The target is a bacterial YaeQ family protein.

Target sequence: MAQKATIYKVELSVCDMDRHYYETHKLTVAKHPSETDERLMVRVLAFALNAHENLEMTKGLSTDDEPDIWQKSLSGELELWVALGLPSEKVVRQSCGKSNKVIVYSYGGRTAEMWWDKIKTKTTRFDTLRVMNFSEKDTCDLGELACRSMKLQVNIQDGEVMVSVDETIVYVTPIEWKSAG

Starting minibinder sequence: SSDDIEGTRLLVNIFKIYDDGTIRKVEEFEVAVDANGEYKKIVRERIREAKEKYGEIVAQLLLEGNFEEAKRFLREIVREGFRKLRENRERQQ

Every structure and binding outcome here is a computed prediction, not a measurement.

Q: In the binder's second helix, R86 forms a salt bridge with target E160, while R89 pairs with target D138 and hydrogen-bonds to T173 and the Y171 backbone. Does R86N with R89L help, hurt or make no difference?

A: It hurts predicted binding badly, and no reliable bound pose emerges. Removing positive charges that face acidic residues is a likely cause, though the two mutations can't be judged separately.

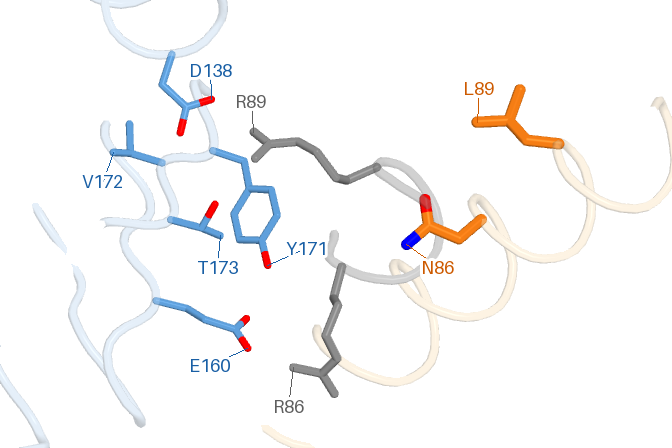
R86N and R89L laid onto the earlier pose near target D138, E160 and Y171, with old side chains gray, new ones orange and target residues blue. Only one of the repeated predictions is pictured each time, with dashes for its possible hydrogen bonds; some don't hold up in repeat predictions, and the text doesn't count them.

Q: Binder loop residue T8 grazes target Y22 and E23, helix residue R75 grazes target Q157, and R89 holds target D138, Y171 and T173. Does binding rise after T8V, R75H and R89T?

A: No, it is predicted to fall sharply, with no dependable pose. Both variants so far lose R89, which suggests its reach and charge matter, but neither changes it alone.

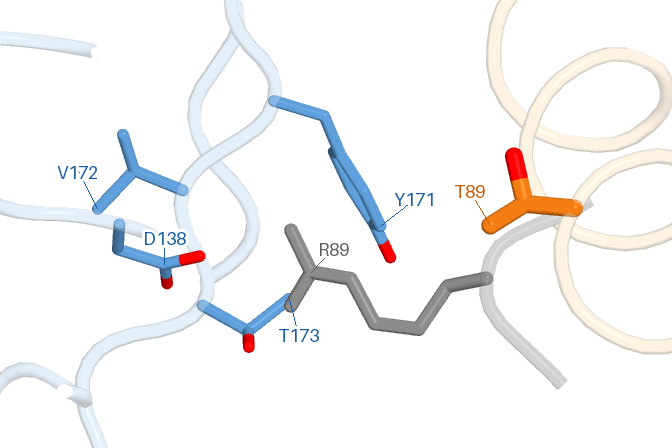
R89T laid onto the earlier pose beside target D138, Y171 and T173.

Q: Binder S2 sits in a loop with no steady target contact, and V78, in the second helix, rests against target M17 and Q157. Can a variant with S2N and V78L out-bind the starting design?

A: Yes, by prediction it can, and it becomes the working design. N2 stays uninvolved, while L78 keeps the old contacts and reaches target N155. Binder R75 also gains hydrogen bonds with target M17 and Q157. The longer leucine plausibly fills this patch better, although S2N could contribute.

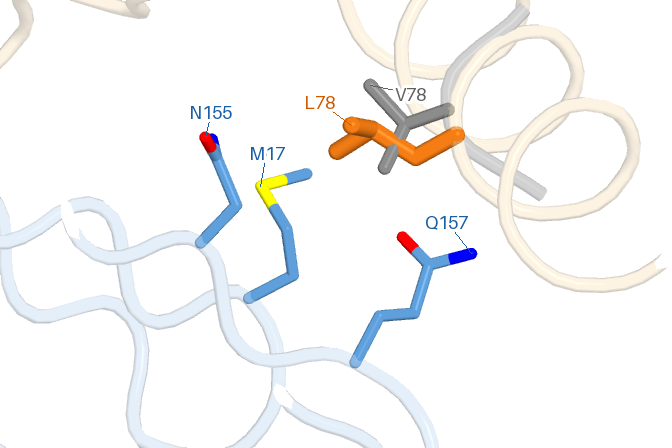
V78L with target M17, N155 and Q157.

Q: Binder F82, a helical turn further along, lies against target Q157, E160, V161, M162 and Y171. Is F82M helpful, harmful or neutral?

A: It is very harmful to predicted binding, and the binder's placement becomes uncertain. Methionine is hydrophobic too, but a thin, flexible chain probably can't replace a broad, flat ring on the target's strands.

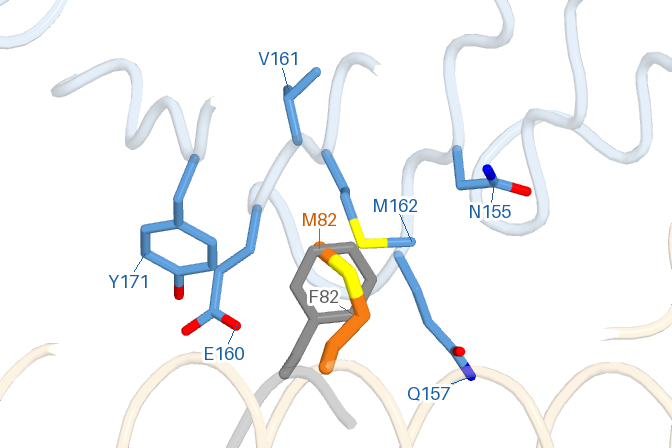
F82M with target Q157, E160, M162 and Y171.

Q: In the binder's first strand, N13 hydrogen-bonds to target N155. On the second helix, L85 touches target M162 and Y171, and R86 touches target E160 and Y171. Do N13H, L85F and R86M raise binding?

A: No, modelled binding drops steeply, leaving no trustworthy pose. A disturbed hydrogen bond, crowding by the new ring or the missing charge could each be responsible.

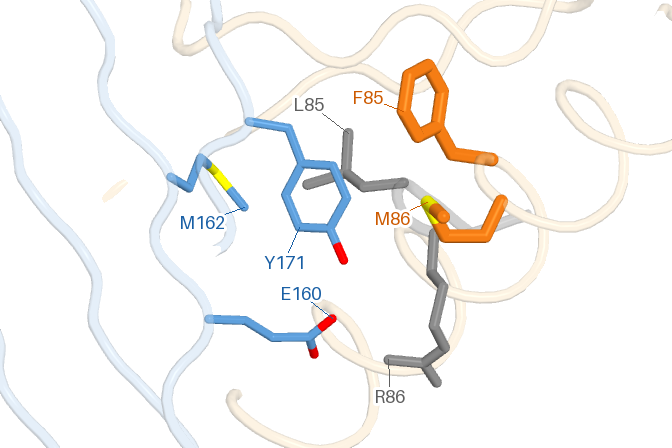
L85F and R86M laid onto the earlier pose near target E160, M162 and Y171.

Q: Binder L78 touches target M17, N155 and Q157. Can the L78V variant beat the working design?

A: No, it falls short in the prediction. Valine loses target N155, and binder R75 gives up its hydrogen bonds with target M17 and Q157. Since binder N2 is still present, this reversal isolates the benefit of leucine, which probably comes from its extra reach.

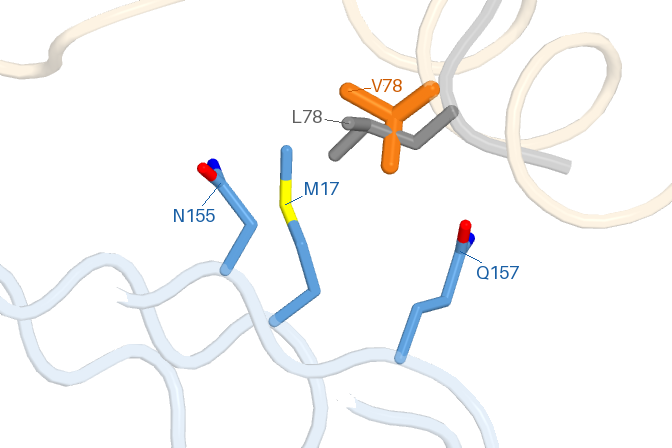
L78V with target M17, N155 and Q157.

Q: Binder F82 covers the target patch around V161, M162 and Y171. Does F82L help, hurt or change nothing?

A: It hurts a great deal in the prediction, and no convincing complex forms. With leucine and methionine both failing, hydrophobicity alone seems insufficient here, and the ring's size and shape likely matter.

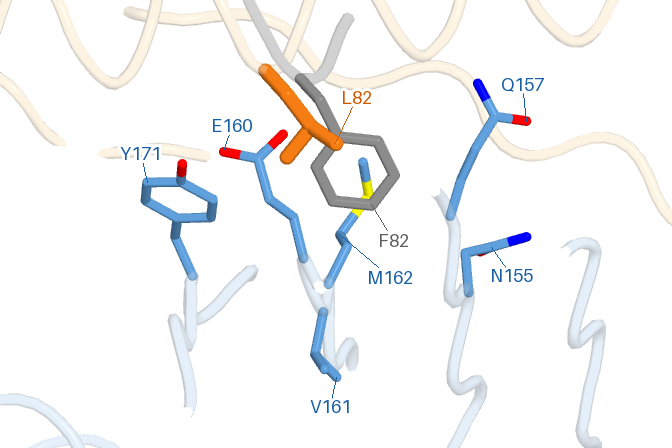
F82L laid onto the earlier pose near target V161, M162 and Y171.

Q: Binder L62, in the third strand, and K71 and L74, in the second helix, have no steady contact with the target. Does binding improve with L62M, K71R and L74V?

A: Yes, predicted binding rises, and all three join the working design. R71 now lies against target M17 and Y22, V74 meets target M17, and M62 still has no steady partner. Arginine's flat tip often sits well on aromatic rings, so better coverage of this patch may explain the gain, though no single mutation can claim it.

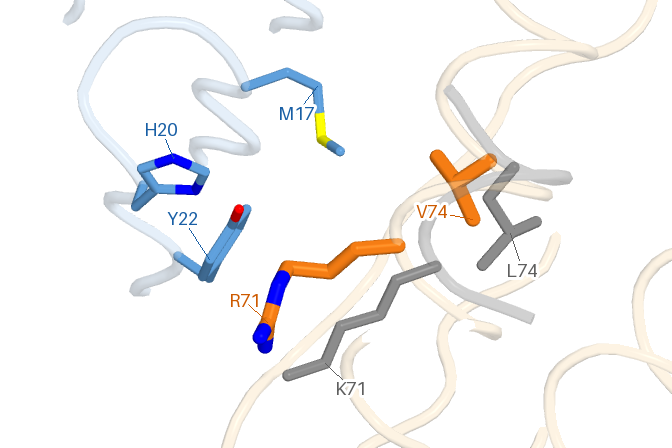
K71R and L74V with target M17, H20 and Y22.

Q: Binder R86 forms a salt bridge with target E160 and leans on target Y171. Can the R86H variant out-bind the working design?

A: No, it is predicted to fall far short, without a reliable pose. Histidine is shorter and mostly uncharged, so it may be unable either to pair with the glutamate or to make up for that by packing.

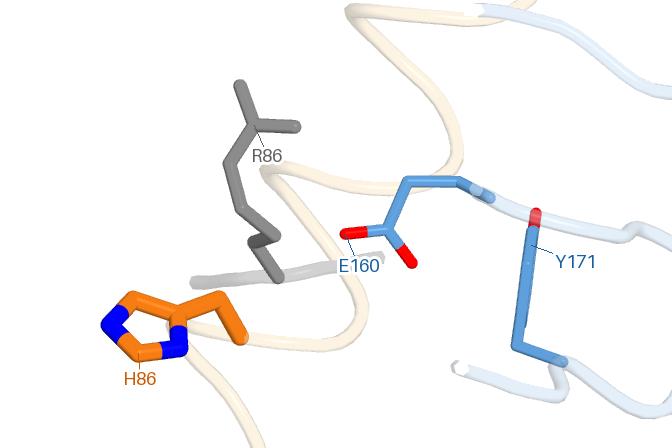
R86H with target E160 and Y171.

Q: Binder N36 sits in a loop and makes no lasting target contact. Is N36D a help, a hindrance or neutral?

A: It is a large predicted help and enters the working design. D36 makes no lasting contact either, but the pose shifts. Binder Q60, in the third strand, now hydrogen-bonds to target N155 and S164 and touches M162. In the first strand, binder L10, L11 and F15 let go of target Y22, Q153 and M162, respectively. The effect appears indirect, and the contacts don't explain how the new charge produces it.

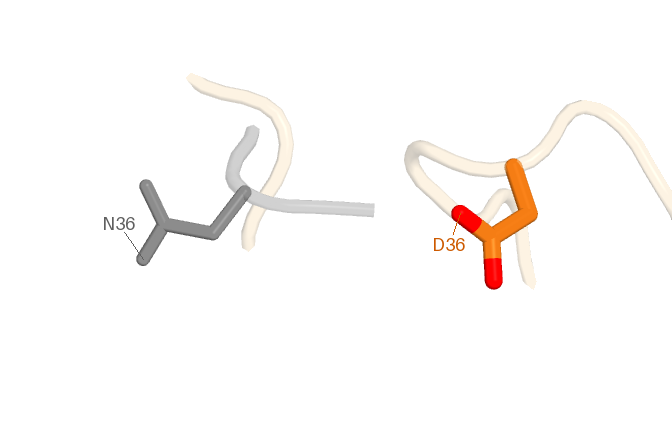
N36D with the old binder laid onto the new pose and no target residue close enough to draw.

Q: Binder F15 now rests on target S164, T168 and I169, while R75 lies along target M17 and Q157, hydrogen-bonding to the latter through its own backbone. Does binding rise after F15M and R75L?

A: No, computed binding falls heavily, and the pose is no longer well defined. Both replacements are smaller, so lost packing at either site is a reasonable guess.

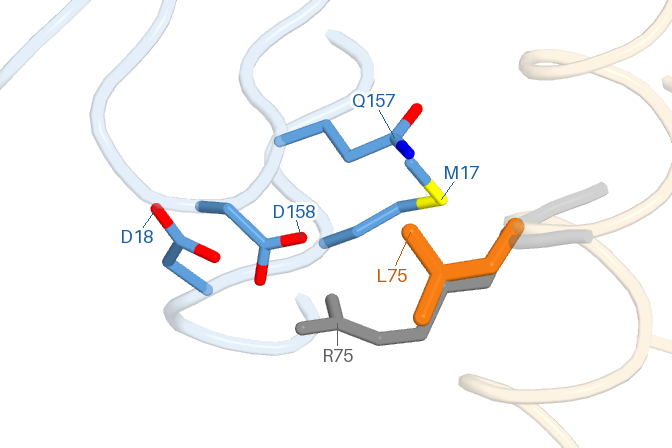
R75L with target M17, D18, Q157 and D158.

Q: Binder D19 is another loop residue without a steady target partner. Can the D19E variant outdo the working design?

A: No, its predicted binding is far weaker. E19 has no steady partner either, yet binder Q60 and L61 lose their hydrogen bonds to target N155, and binder M62 loses target C15. The third strand seems to loosen its hold, though why a slightly longer acid elsewhere would cause that is unclear.

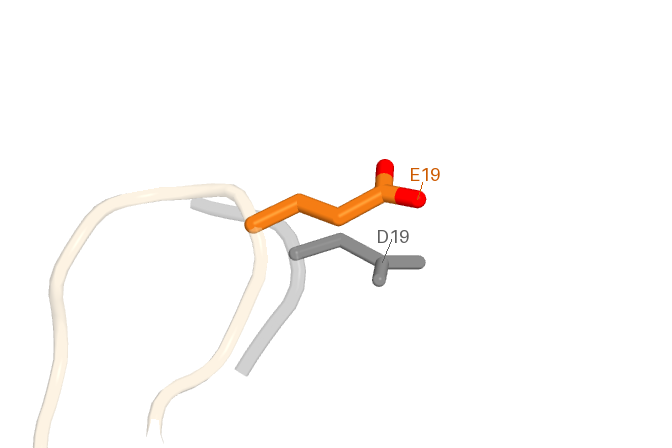
D19E, with no target residue near enough to show.

Q: Binder R86 still pairs with target E160 and touches target Y171. Does R86W help, hurt or come out neutral?

A: It is about neutral in the prediction, so the working design keeps arginine. W86 loses the salt bridge but stays against target Y171, and binder F15 picks up target E167. The salt bridge thus looks dispensable in this pose. A large ring may compensate through packing where the smaller histidine could not, although histidine was tried before the pose shifted.

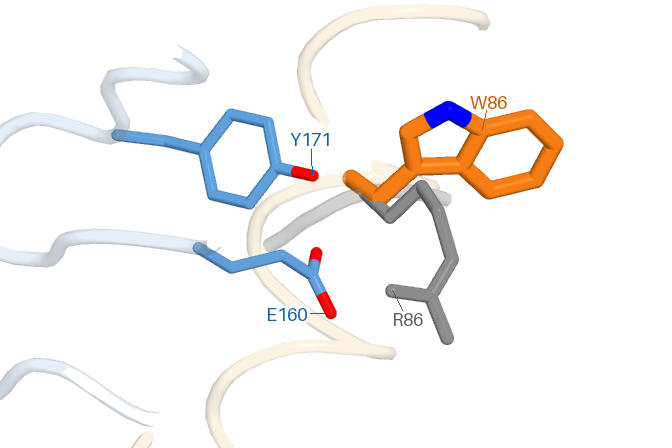
R86W with target E160 and Y171.

Q: Binder N13 now hydrogen-bonds to target Q153, F82 covers the patch around target M162, and R89 holds target D138 and Y171. Do N13E, F82L and R89E strengthen binding?

A: No, they are predicted to weaken it greatly, and no credible pose remains. F82L was already damaging alone, and R89E probably adds repulsion by putting a negative charge near target D138.

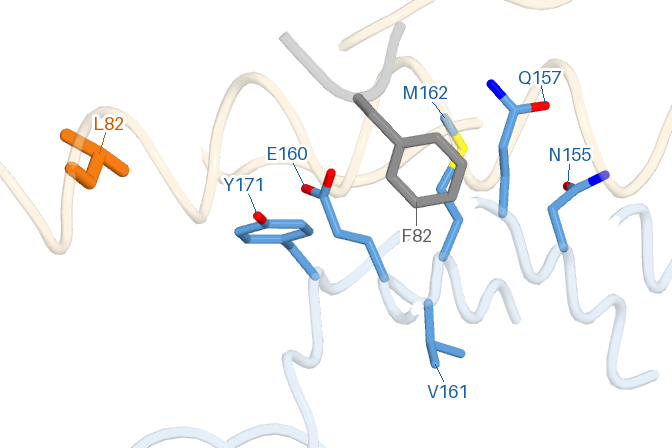
F82L laid onto the earlier pose near target N155, M162 and Y171.

Q: In the binder's third strand, the L61 backbone hydrogen-bonds to target N155. Loop residue N66 touches target Y22, and F82 sits on target M162 and its neighbours. Can a variant with L61H, N66Y and F82S out-bind the working design?

A: No, it lands far behind in the prediction, with its placement unresolved. Small, polar serine would leave the phenylalanine's patch largely bare, which fits the earlier losses there, though the other mutations may also cost something.

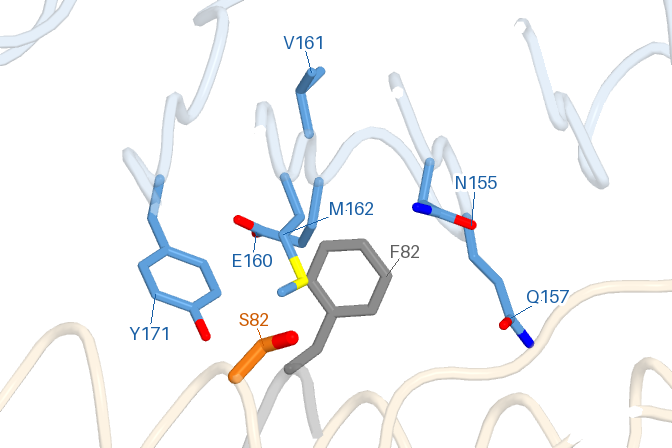
F82S with target N155, Q157, M162 and Y171.

Q: Binder F15 reaches from the first strand to target S164, T168 and I169. Is F15D beneficial, harmful or neutral?

A: It is severely harmful to modelled binding, and no dependable pose is found. Aspartate likely removes hydrophobic cover from target I169 while bringing a negative charge close to target E167.

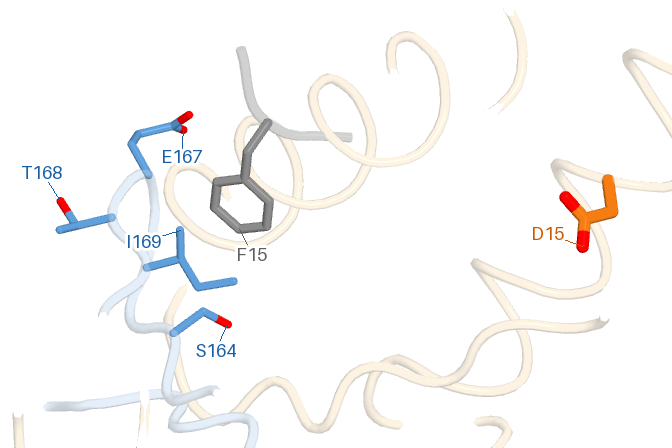
F15D laid onto the earlier pose near target S164, E167, T168 and I169.

Q: On the binder's second helix, R75 touches target M17 and Q157, and L85 touches target M162, I169 and Y171. Does binding rise after R75Y and L85I?

A: No, it is predicted to fall a long way, with no clear bound arrangement. A rigid tyrosine may not fit where flexible arginine does, and isoleucine, which branches near the backbone, may suit the helix less well. Either could explain the loss.

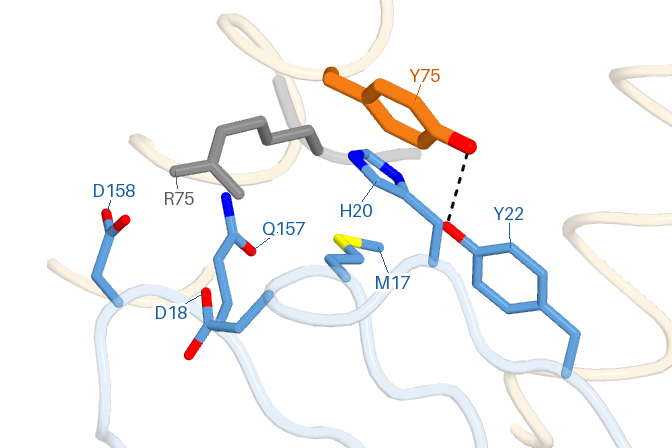
R75Y with target M17, Y22, Q157 and D158.

The best design overall is the one that emerges with N36D, and it also carries S2N, L62M, K71R, L74V and V78L. It is predicted to bind far better than the start, with a confidently modelled interface.

Final sequence: SNDDIEGTRLLVNIFKIYDDGTIRKVEEFEVAVDADGEYKKIVRERIREAKEKYGEIVAQLMLEGNFEEARRFVREILREGFRKLRENRERQQ

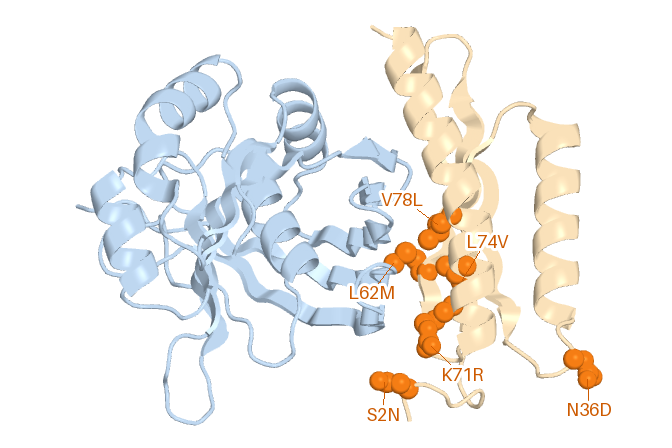
The whole final complex, with the target pale blue, the binder pale orange and side chains that differ from the start as orange spheres.

So what does this target want? The predictions favor a helix laid against its strands, with phenylalanine at binder position 82 covering the patch around target M162 and Y171. They prefer leucine to valine at 78, where it reaches target M17 and N155. Binder L85 extends the hydrophobic face and R89 pairs with target D138, though neither is changed alone. Position 86 appears to need a large side chain against target Y171, either arginine or tryptophan.

Around that core, the favored design covers target M17 and Y22 with binder R71, V74 and R75, and target I169 with hydrophobic F15 and I23. Polar Q60 and the L61 backbone on the binder supply hydrogen bonds to target N155.

The predictions argue against smaller or non-aromatic residues at binder position 82, histidine at 86, aspartate at 15 and, less certainly, giving up arginine at 75 or 89. Binder loops away from the interface deserve care too: the predictions strongly favor aspartate over asparagine at 36, and over glutamate at 19.